# Mutations in an antibody Fv modelled against a Paenibacillus HPr domain-containing protein

Target, an HPr domain-containing protein from Paenibacillus: MKKTFIVKNTDGLHYRPASLIVEIAQQAPCSLKLIKEGKTANPASMMSILKLGVKYGEAITIETEGDHAESILDAIGRIIETNEE

Starting Fv, with the heavy chain (HC) and light chain (LC) each numbered sequentially: VH: QVQLQESGPGLVKPSETLSLTCTVSGGFDPLYSYSWIRQPPGKGLEWIGYIRFFGRTNYNPSLKSRVTISVDTAKNQFSLNLNSVTAADTAVYYCARFWLFGGKKNPEDYDRNVWGQGTPVTVSS VL: DIVMTQSPLSLPVTPGEPASMSCRSSQSLLDLDGDNELDWYLQKPGQSPQLLIYLASNRASGVSDRFSGSGSGTNFTLKISRVEAEDVGVYYCMQDLMDTITFGPGTKVDIK

Modelled complex:
């Protein structure tokens, strides 16, 4: 499954949202990719996610395949679109 | 709205295993942790441990050797096993879920942290 | 492990007057995003705990603006601007910084 989200977290994918993505990715029973402008991050690596440099208002594509793929995609999408304000 | 409900025996014999189940209406959500907390009569709250959506657990170090928390996502349930109980384990046992994502405002999510009603458990012969 | 302490442990109050209580942690509760992972709960007699304040200073939905939280790092304060009879109960601080959760011992608020 594949879905594109607009980042609505005003600080982008900083430490807390990135740490939640890492936790989900490390435990997920499916494959997971984070893609920005043709660059793929390892979602189980904090440094890889932070190096994408995803900012407020930018698009990121999430791709999942396998068991629980839809629920995982939706959970990560909520992390990306949650505004802390 | 999500509701949490504890179930299990109210009386357990010393040296036996206390087994409780929490039913989560609406099912599990990856953005929450699911905890067991207890409160002995007239005393404060003590966190027992949590389980995450995919089965990751962590436990209170003082209880860790006796505690197992598990999840059954098909039944919308997570469970507590506390081994080798004594009178000191007499308490009200709560299940609760805690929002993992930070932020000062949750848009229209009034269920940031949700607690069950609690179930009293007595350890006695 | 993070140790949580609260003072006073017992706080007799008069309705209409302000009240204040404190919570102290053995180590800083600031996370990497600069948020204090400190929540306040009220447990009214015979009830489950209810969330009052999250991340040190944010009121939970439906909580009266008579309640305010402040502080950072290791020292936190909960204030009630004007105590009402419905405020009776035990107030717990809770830390959720690490992979563990710790409650403070509670401050019991009673009417004089």
């Amino acid at each position: 499954m594949k879905k594109t989200f607009i980042v609505k977290n005003t600080d982008g994918l900083h430490y807390r949202p990135a740490s939640l993505i890492v936790e989900i990715a490390q435990q997920a029973p499916c494959s997971l990719k984070l893609i920005k402008e043709g660059k793929t991050a390892n979602p189980a690596s904090m440094m890889s996610i932070l190096k994408l440099g995803v900012k407020y208002g930018e698009a990121i594509t999430i791709e999942t395949e396998g068991d629980h793929a839809e629920s995982i995609l939706d959970a990560i999408g909520r992390i990306i679109e949650t505004n802390e304000e | 709205q999500v509701q949490l409900q504890e179930s299990g025996p109210g009386l357990v014999k010393p040296s036996e295993t206390l087994s409780l189940t929490c039913t989560v209406s609406g099912g599990f959500d990856p953005l929450y942790s699911y905890s067991w907390i207890r409160q002995p009569p007239g005393k404060g709250l003590e966190w027992i441990g949590y389980i995450r959506f995919f089965g990751r657990t962590n436990y209170n170090p003082s209880l860790k050797s006796r505690v197992t928390i598990s999840v059954d996502t098909a039944k919308n349930q997570f469970s507590l096993n506390l081994n080798s109980v004594t009178a000191a384990d007499t308490a009200v046992y709560y299940c609760a879920r805690f929002w993992l994502f930070g932020g000062k405002k949750n848009p229209e999510d009034y269920d940031r942290n949700v607690w069950g009603q609690g179930t009293p458990v007595t350890v006695s012969s | 492990d993070i140790v949580m302490t609260q003072s006073p442990l017992s706080l007799p109050v008069t309705p209409g007057e302000p009240a204040s209580m404190s919570c102290r942690s053995s180590q800083s509760l600031l996370d990497l995003d600069g948020d204090n992972e400190l929540d306040w709960y009220l447990q009214k007699p015979g009830q489950s705990p209810q969330l009052l304040i999250y991340l040190a200073s944010n009121r939970a939905s439906g909580v009266s603006d008579r309640f305010s939280g402040s502080g950072s790092g290791t020292n936190f304060t909960l204030k009630i601007s004007r105590v009402e009879a419905e405020d009776v109960g035990v107030y717990y601080c809770m830390q959720d910084l690490m992979d563990t959760i710790t409650f403070g011992p509670g401050t019991k608020v009673d009417i004089k």

All structures and binding effects were predicted by computation, and none was measured experimentally.

## 1. LC position 33

The starting Fv, the initial template, could not be placed reliably on the target, so its contacts were unknown. The mutation was D to E at position 33 in LC CDR1. Predicted binding was essentially unchanged. The longer acidic side chain left the placement uncertain.

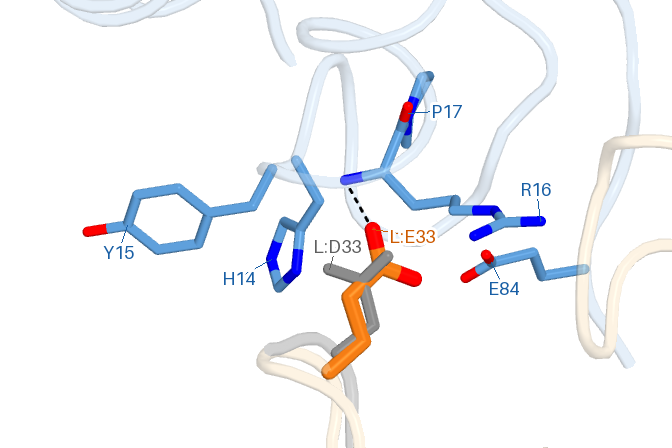
LC D to E at position 33 near target H14, Y15 and R16, with the old side chain gray, the new one orange and target residues blue. Throughout, dashed lines are the polar contacts of just the one model drawn; a bond that most other predictions lack is treated as absent in the text.

## 2. HC positions 30 and 104

This mutant combined P to Q at position 30 (CDR1) and K to T at position 104 (CDR3), neither with known contacts. It was a poorer predicted binder. No dependable binding mode emerged to explain why.

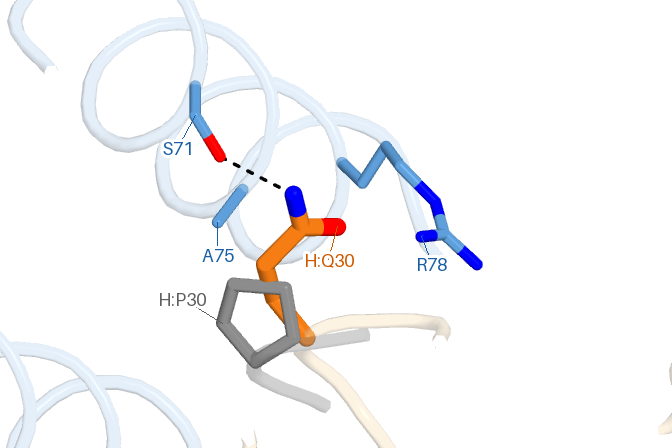
HC P to Q at position 30, with target S71, A75 and R78.

## 3. HC positions 54 and 102

F to Y at position 54 (CDR2) accompanied G to R at position 102 (CDR3), both without assignable contacts. Predicted binding stayed about level. The added hydroxyl and positive charge did not settle the Fv's orientation.

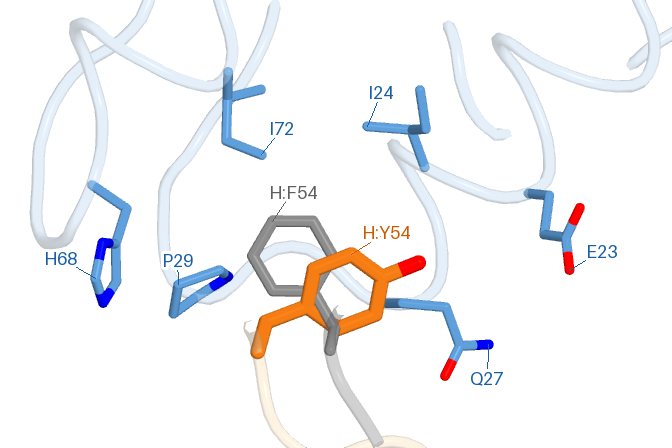
HC F to Y at position 54, with target residues including E23, I24 and I72.

## 4. HC position 52

R to L at position 52 removed a CDR2 charge whose partners were unknown. This was predicted to weaken binding. The complex remained too uncertain to suggest a cause.

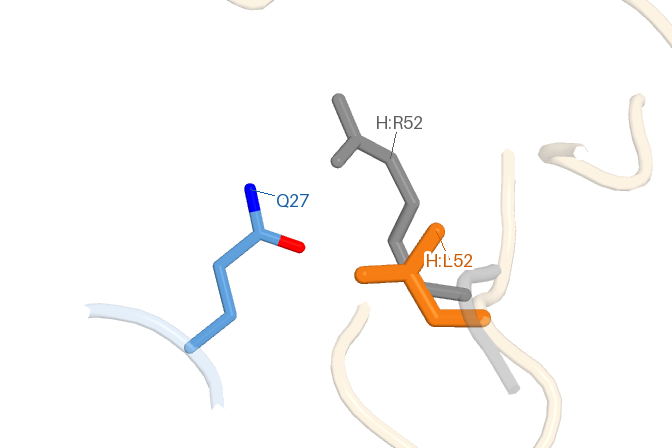
HC R to L at position 52 with target Q27, the old binder overlaid on the new pose.

## 5. HC position 31 and LC position 35

HC L to F at position 31 was paired with LC D to L at position 35, both CDR1 sites with undetermined contacts. Predicted binding was reduced. Without a credible complex, the effects of added bulk and lost charge could not be distinguished.

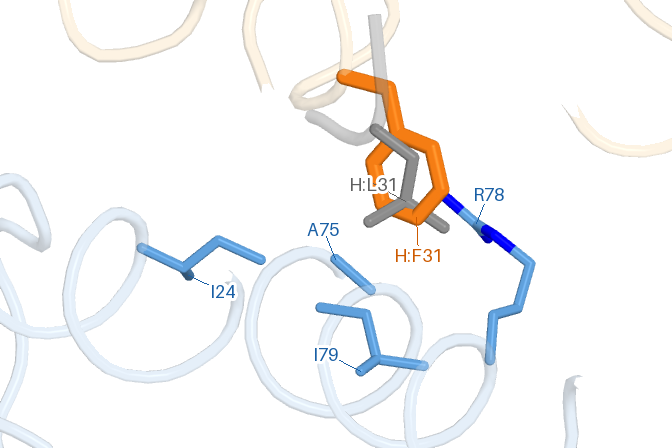
HC L to F at position 31, with target I24, A75, R78 and I79.

## 6. HC positions 56 and 101

The mutations were R to N at position 56 (CDR2) and F to L at position 101 (CDR3), where contacts were likewise undefined. Predicted binding was stronger, and this mutant became the template.

A well-defined complex now appeared. HC N56 hydrogen-bonded to target E23 and lay against Q27, while HC L101 nestled among target P17, L20, I79 and T82. Leucine plausibly suited this largely nonpolar patch, although neither mutation was tested alone.

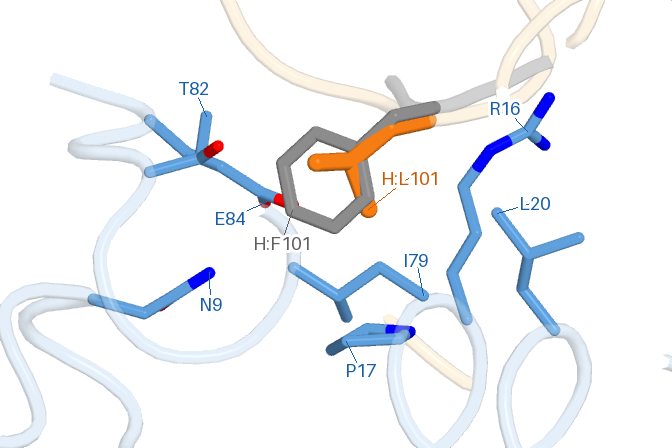
HC F to L at position 101, with target residues including P17, L20, I79 and T82.

## 7. HC positions 53 and 54

F to P at position 53 and F to A at position 54 removed adjacent rings. HC F53 had no consistent target contact, whereas F54 rested on target I24 and I72. Predicted binding was much weaker, and the defined binding mode was lost. Reduced hydrophobic contact, proline-induced distortion of CDR2, or both could have been responsible.

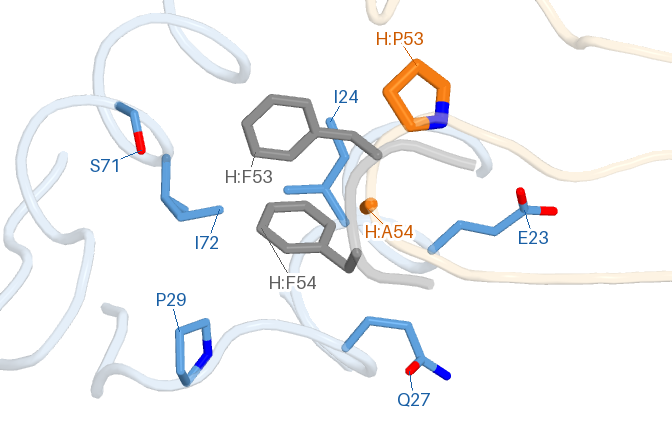
HC F to A at position 54 and F to P at position 53, with target residues including I24 and I72.

## 8. LC position 33

D to L at position 33 replaced a residue that lay against target H14 and Y15 and hydrogen-bonded to H14 and the backbone of Y15 and R16. The mutation was predicted to weaken binding. The Fv could no longer be placed reliably, probably because leucine's side chain cannot accept these hydrogen bonds.

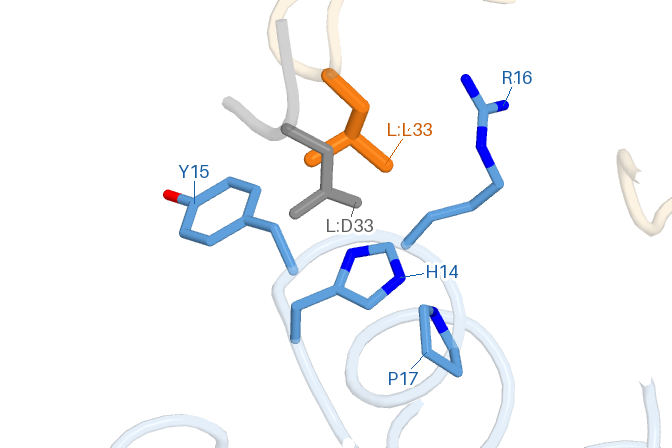
LC D to L at position 33, with target H14, Y15, R16 and P17.

## 9. HC position 54

F to Y at position 54 added a hydroxyl to the ring touching target I24 and I72. Predicted binding was about the same. HC Y54 hydrogen-bonded to target E23 and contacted I24, Q27, A28 and P29. HC F53 reached target S71 and I72, and LC D35 formed a salt bridge with target R16. However, HC R52 lost target E23, and HC L100 lost its backbone hydrogen bond to target R16, so gains and losses may have cancelled.

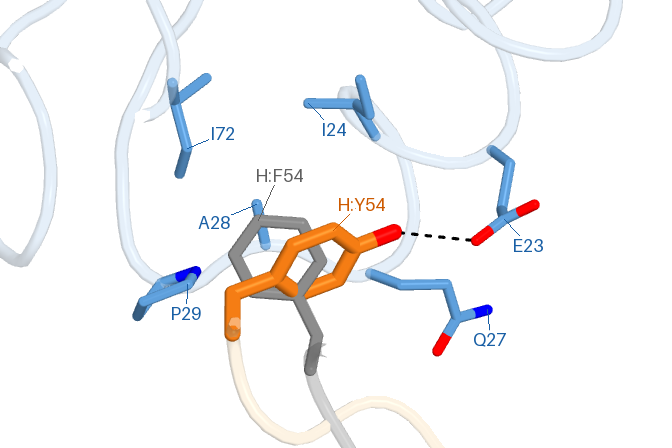
HC F to Y at position 54, with target E23, I24, Q27, A28, P29 and I72.

## 10. HC position 30

The mutation was P to I at position 30, where proline touched only target A75. The result was a better predicted binder and replaced the template. HC I30 contacted target I24, S71, I72 and A75, while HC F54 traded target I24 for A28. The branched hydrocarbon side chain probably covered this mostly nonpolar helical surface more fully than proline.

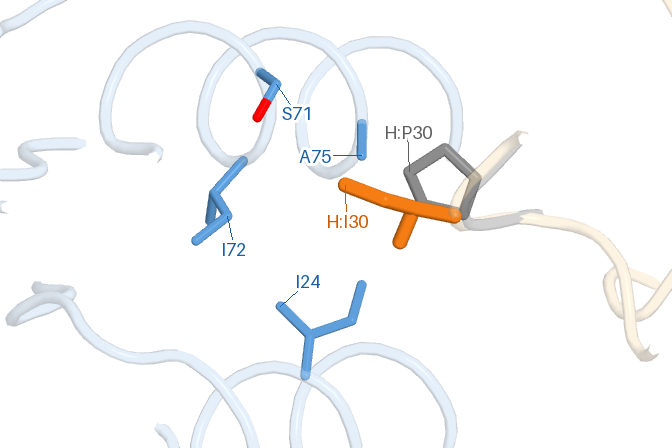
HC P to I at position 30, with target I24, S71, I72 and A75.

## 11. HC positions 54 and 103

F to I at position 54 was combined with G to P at position 103. HC F54 had spanned target Q27, A28, P29 and I72, and HC G103 had no persistent contact. Predicted binding was sharply reduced.

HC I54 retained only target P29, and HC P103 met target T82 and E84. The Fv shifted, making some new contacts but pulling HC I30 off target S71 and A75, and HC L31 off target I79. Losing the broad ring or stiffening CDR3 may have disturbed the fit.

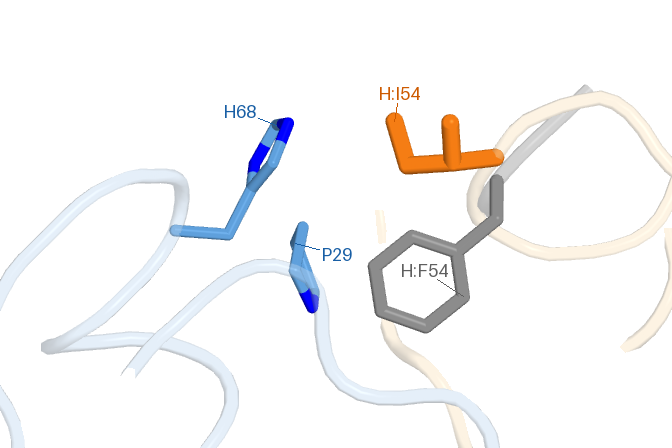
HC F to I at position 54 with target P29 and H68, the old binder overlaid on the new pose.

## 12. HC position 102

G to K at position 102 added a side chain where glycine only grazed target R16. This was predicted to strengthen binding, and the mutant became the template. HC K102 merely brushed target R16 and E84. Elsewhere, HC L31 gained target A75 and HC F54 exchanged target A28 for H68, while HC R52 and N56 lost interactions with target E23. These contacts did not clearly explain the improvement.

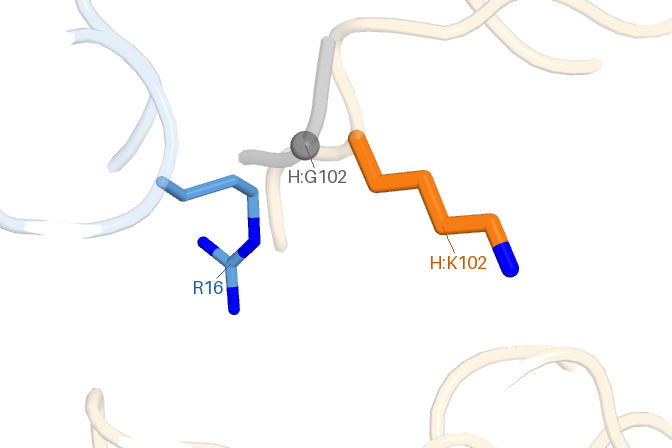
HC G to K at position 102, with target R16.

## 13. HC position 100 and LC position 33

HC L to K at position 100 accompanied LC D to R at position 33. The leucine had rested on target L20, and the aspartate had hydrogen-bonded to target H14, Y15 and R16. Predicted binding was weaker.

HC K100 scarcely reached target L20, and HC L101 lost target P17 and E84. LC R33 formed a salt bridge with target E84, but lacked the former hydrogen bonds and sat near the positively charged R16. Repulsion and poorer nonpolar contact may both have contributed.

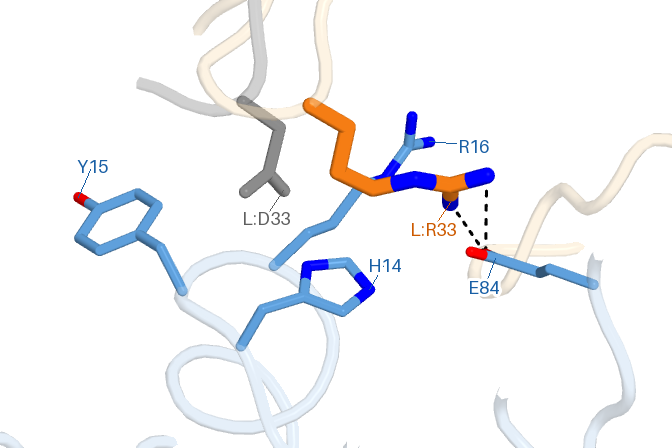
LC D to R at position 33, with target H14, Y15, R16 and E84.

## 14. HC positions 103 and 110

This mutant carried G to V at position 103 and Y to L at position 110, both in CDR3. HC G103 had made marginal contact with target E84, and HC Y110 had no regular partner. Predicted binding was improved, making this the new template.

HC V103 lay against target T82, while HC L110 still made no lasting contact. Target E84 lost its contact with HC L101 and its backbone hydrogen bond with HC K104. The valine contact may have helped, but an indirect effect of L110 was equally possible.

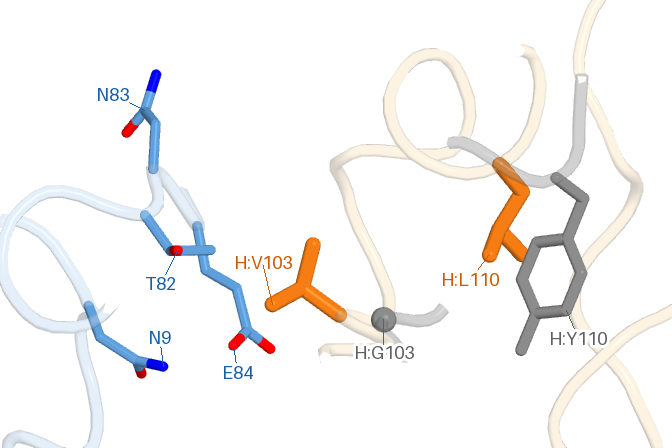
HC G to V at position 103 and Y to L at position 110, with target N9, T82, N83 and E84.

## 15. HC position 103

V to Y at position 103 enlarged the side chain touching target T82. Predicted binding showed little change, and valine was retained. HC Y103 reached target N9, P17, T82 and E84 and hydrogen-bonded to the I79 backbone. Why this wider footprint brought no benefit was unclear.

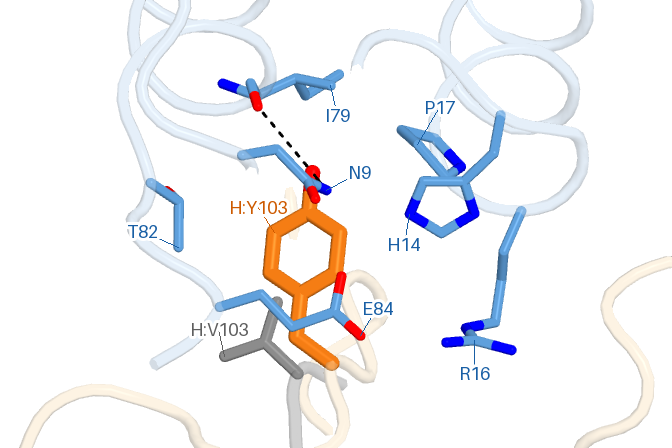
HC V to Y at position 103, with target residues including N9, P17, I79, T82 and E84.

## 16. HC position 112 and LC position 33

HC R to P at position 112 was paired with LC D to Y at position 33. The arginine had sat near the like-charged target R78, and the aspartate had engaged target H14, Y15 and R16. The mutant was a poorer predicted binder.

HC P112 had no stable contact. LC Y33 touched target Y15 and R16 and hydrogen-bonded to S19 instead of aspartate's partners. HC L101 lost target P17, and HC N106 lost its hydrogen bond to the target N83 backbone. These losses, or strain from proline, may have outweighed any relief of repulsion.

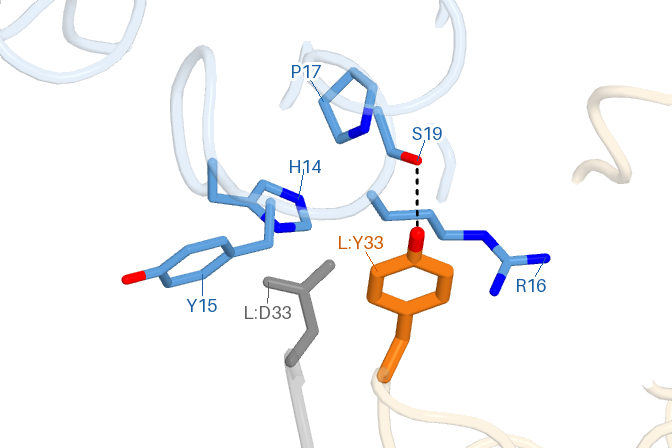
LC D to Y at position 33, with target H14, Y15, R16, P17 and S19.

## 17. LC positions 32 and 33

L to A at position 32 and D to N at position 33 altered a leucine lying against target Y15 and the aspartate bonded to target H14, Y15 and R16. Together they were predicted to weaken binding.

LC A32 hardly reached target Y15, and HC L101 lost target P17. LC N33 touched target Y15 and R16 without the hydrogen bonds. This suggested that aspartate's charge mattered beyond its shape, although the shortened neighbor could also have been responsible.

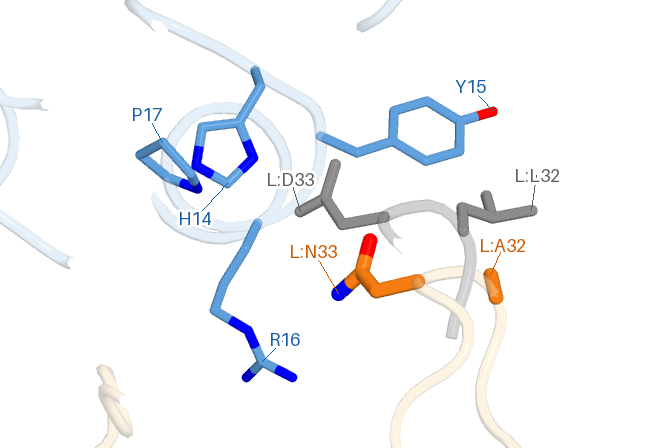
LC D to N at position 33 and L to A at position 32, with target H14, Y15, R16 and P17.

## 18. HC positions 29 and 31

The mutations were D to I at position 29 and L to V at position 31. HC D29 had formed a salt bridge with target R78, and HC L31 had contacted target A75, R78 and I79. Predicted binding was far weaker, and no trustworthy binding mode remained. Removing the charge pair while shortening the neighboring hydrophobic side chain probably loosened CDR1's hold on this helix.

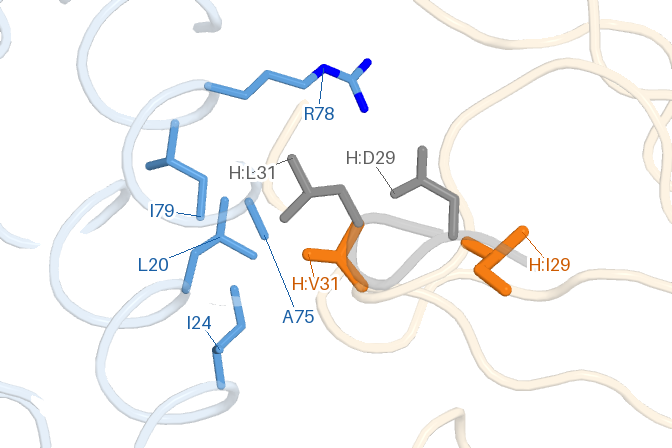
HC L to V at position 31 and D to I at position 29, with target residues including A75, R78 and I79.

## Final design and target preferences

Mutant 14 was the best overall, a far better predicted binder than the starting Fv, with a well-defined interface. It carried HC I30, N56, L101, K102, V103 and L110, and an unchanged LC.

Final Fv: VH: QVQLQESGPGLVKPSETLSLTCTVSGGFDILYSYSWIRQPPGKGLEWIGYIRFFGNTNYNPSLKSRVTISVDTAKNQFSLNLNSVTAADTAVYYCARFWLLKVKKNPEDLDRNVWGQGTPVTVSS VL: DIVMTQSPLSLPVTPGEPASMSCRSSQSLLDLDGDNELDWYLQKPGQSPQLLIYLASNRASGVSDRFSGSGSGTNFTLKISRVEAEDVGVYYCMQDLMDTITFGPGTKVDIK

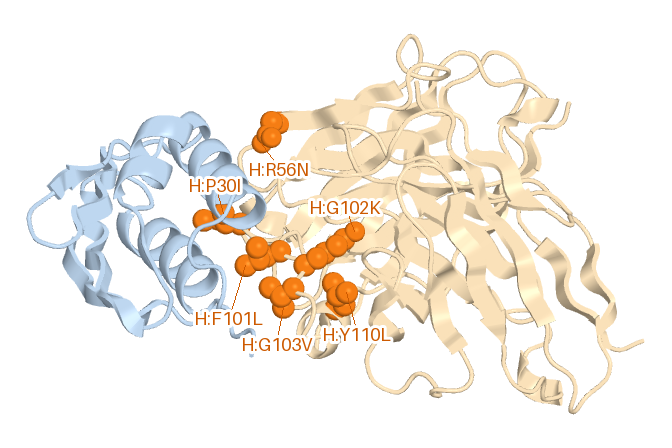
The final complex, with the target pale blue, the binder pale orange and side chains differing from the start as orange spheres.

The predictions favored nonpolar side chains across the target's helices. HC I30 and L31 covered target I24, I72, A75 and I79, while HC L100, L101 and V103 covered target P17, L20 and T82. An aromatic residue, F or Y, suited HC position 54 near target Q27 and P29. HC position 103 accepted V or Y, and K outperformed G at HC position 102 for unclear reasons.

Around this core, the favored design paired opposite charges: HC D29 with target R78, HC R52 with target E23, and LC D31, D35 and E37 with target R16. LC position 33 appeared to need a small acidic side chain bonding to target H14 and the Y15 and R16 backbone, with LC L32 against target Y15.

The predictions argued against L, R, Y or N at LC position 33, removing the ring at HC position 54, shrinking or charging the contacting leucines, and adding proline to the HC loops. Most of these changes were tested in pairs, so their individual costs remained uncertain.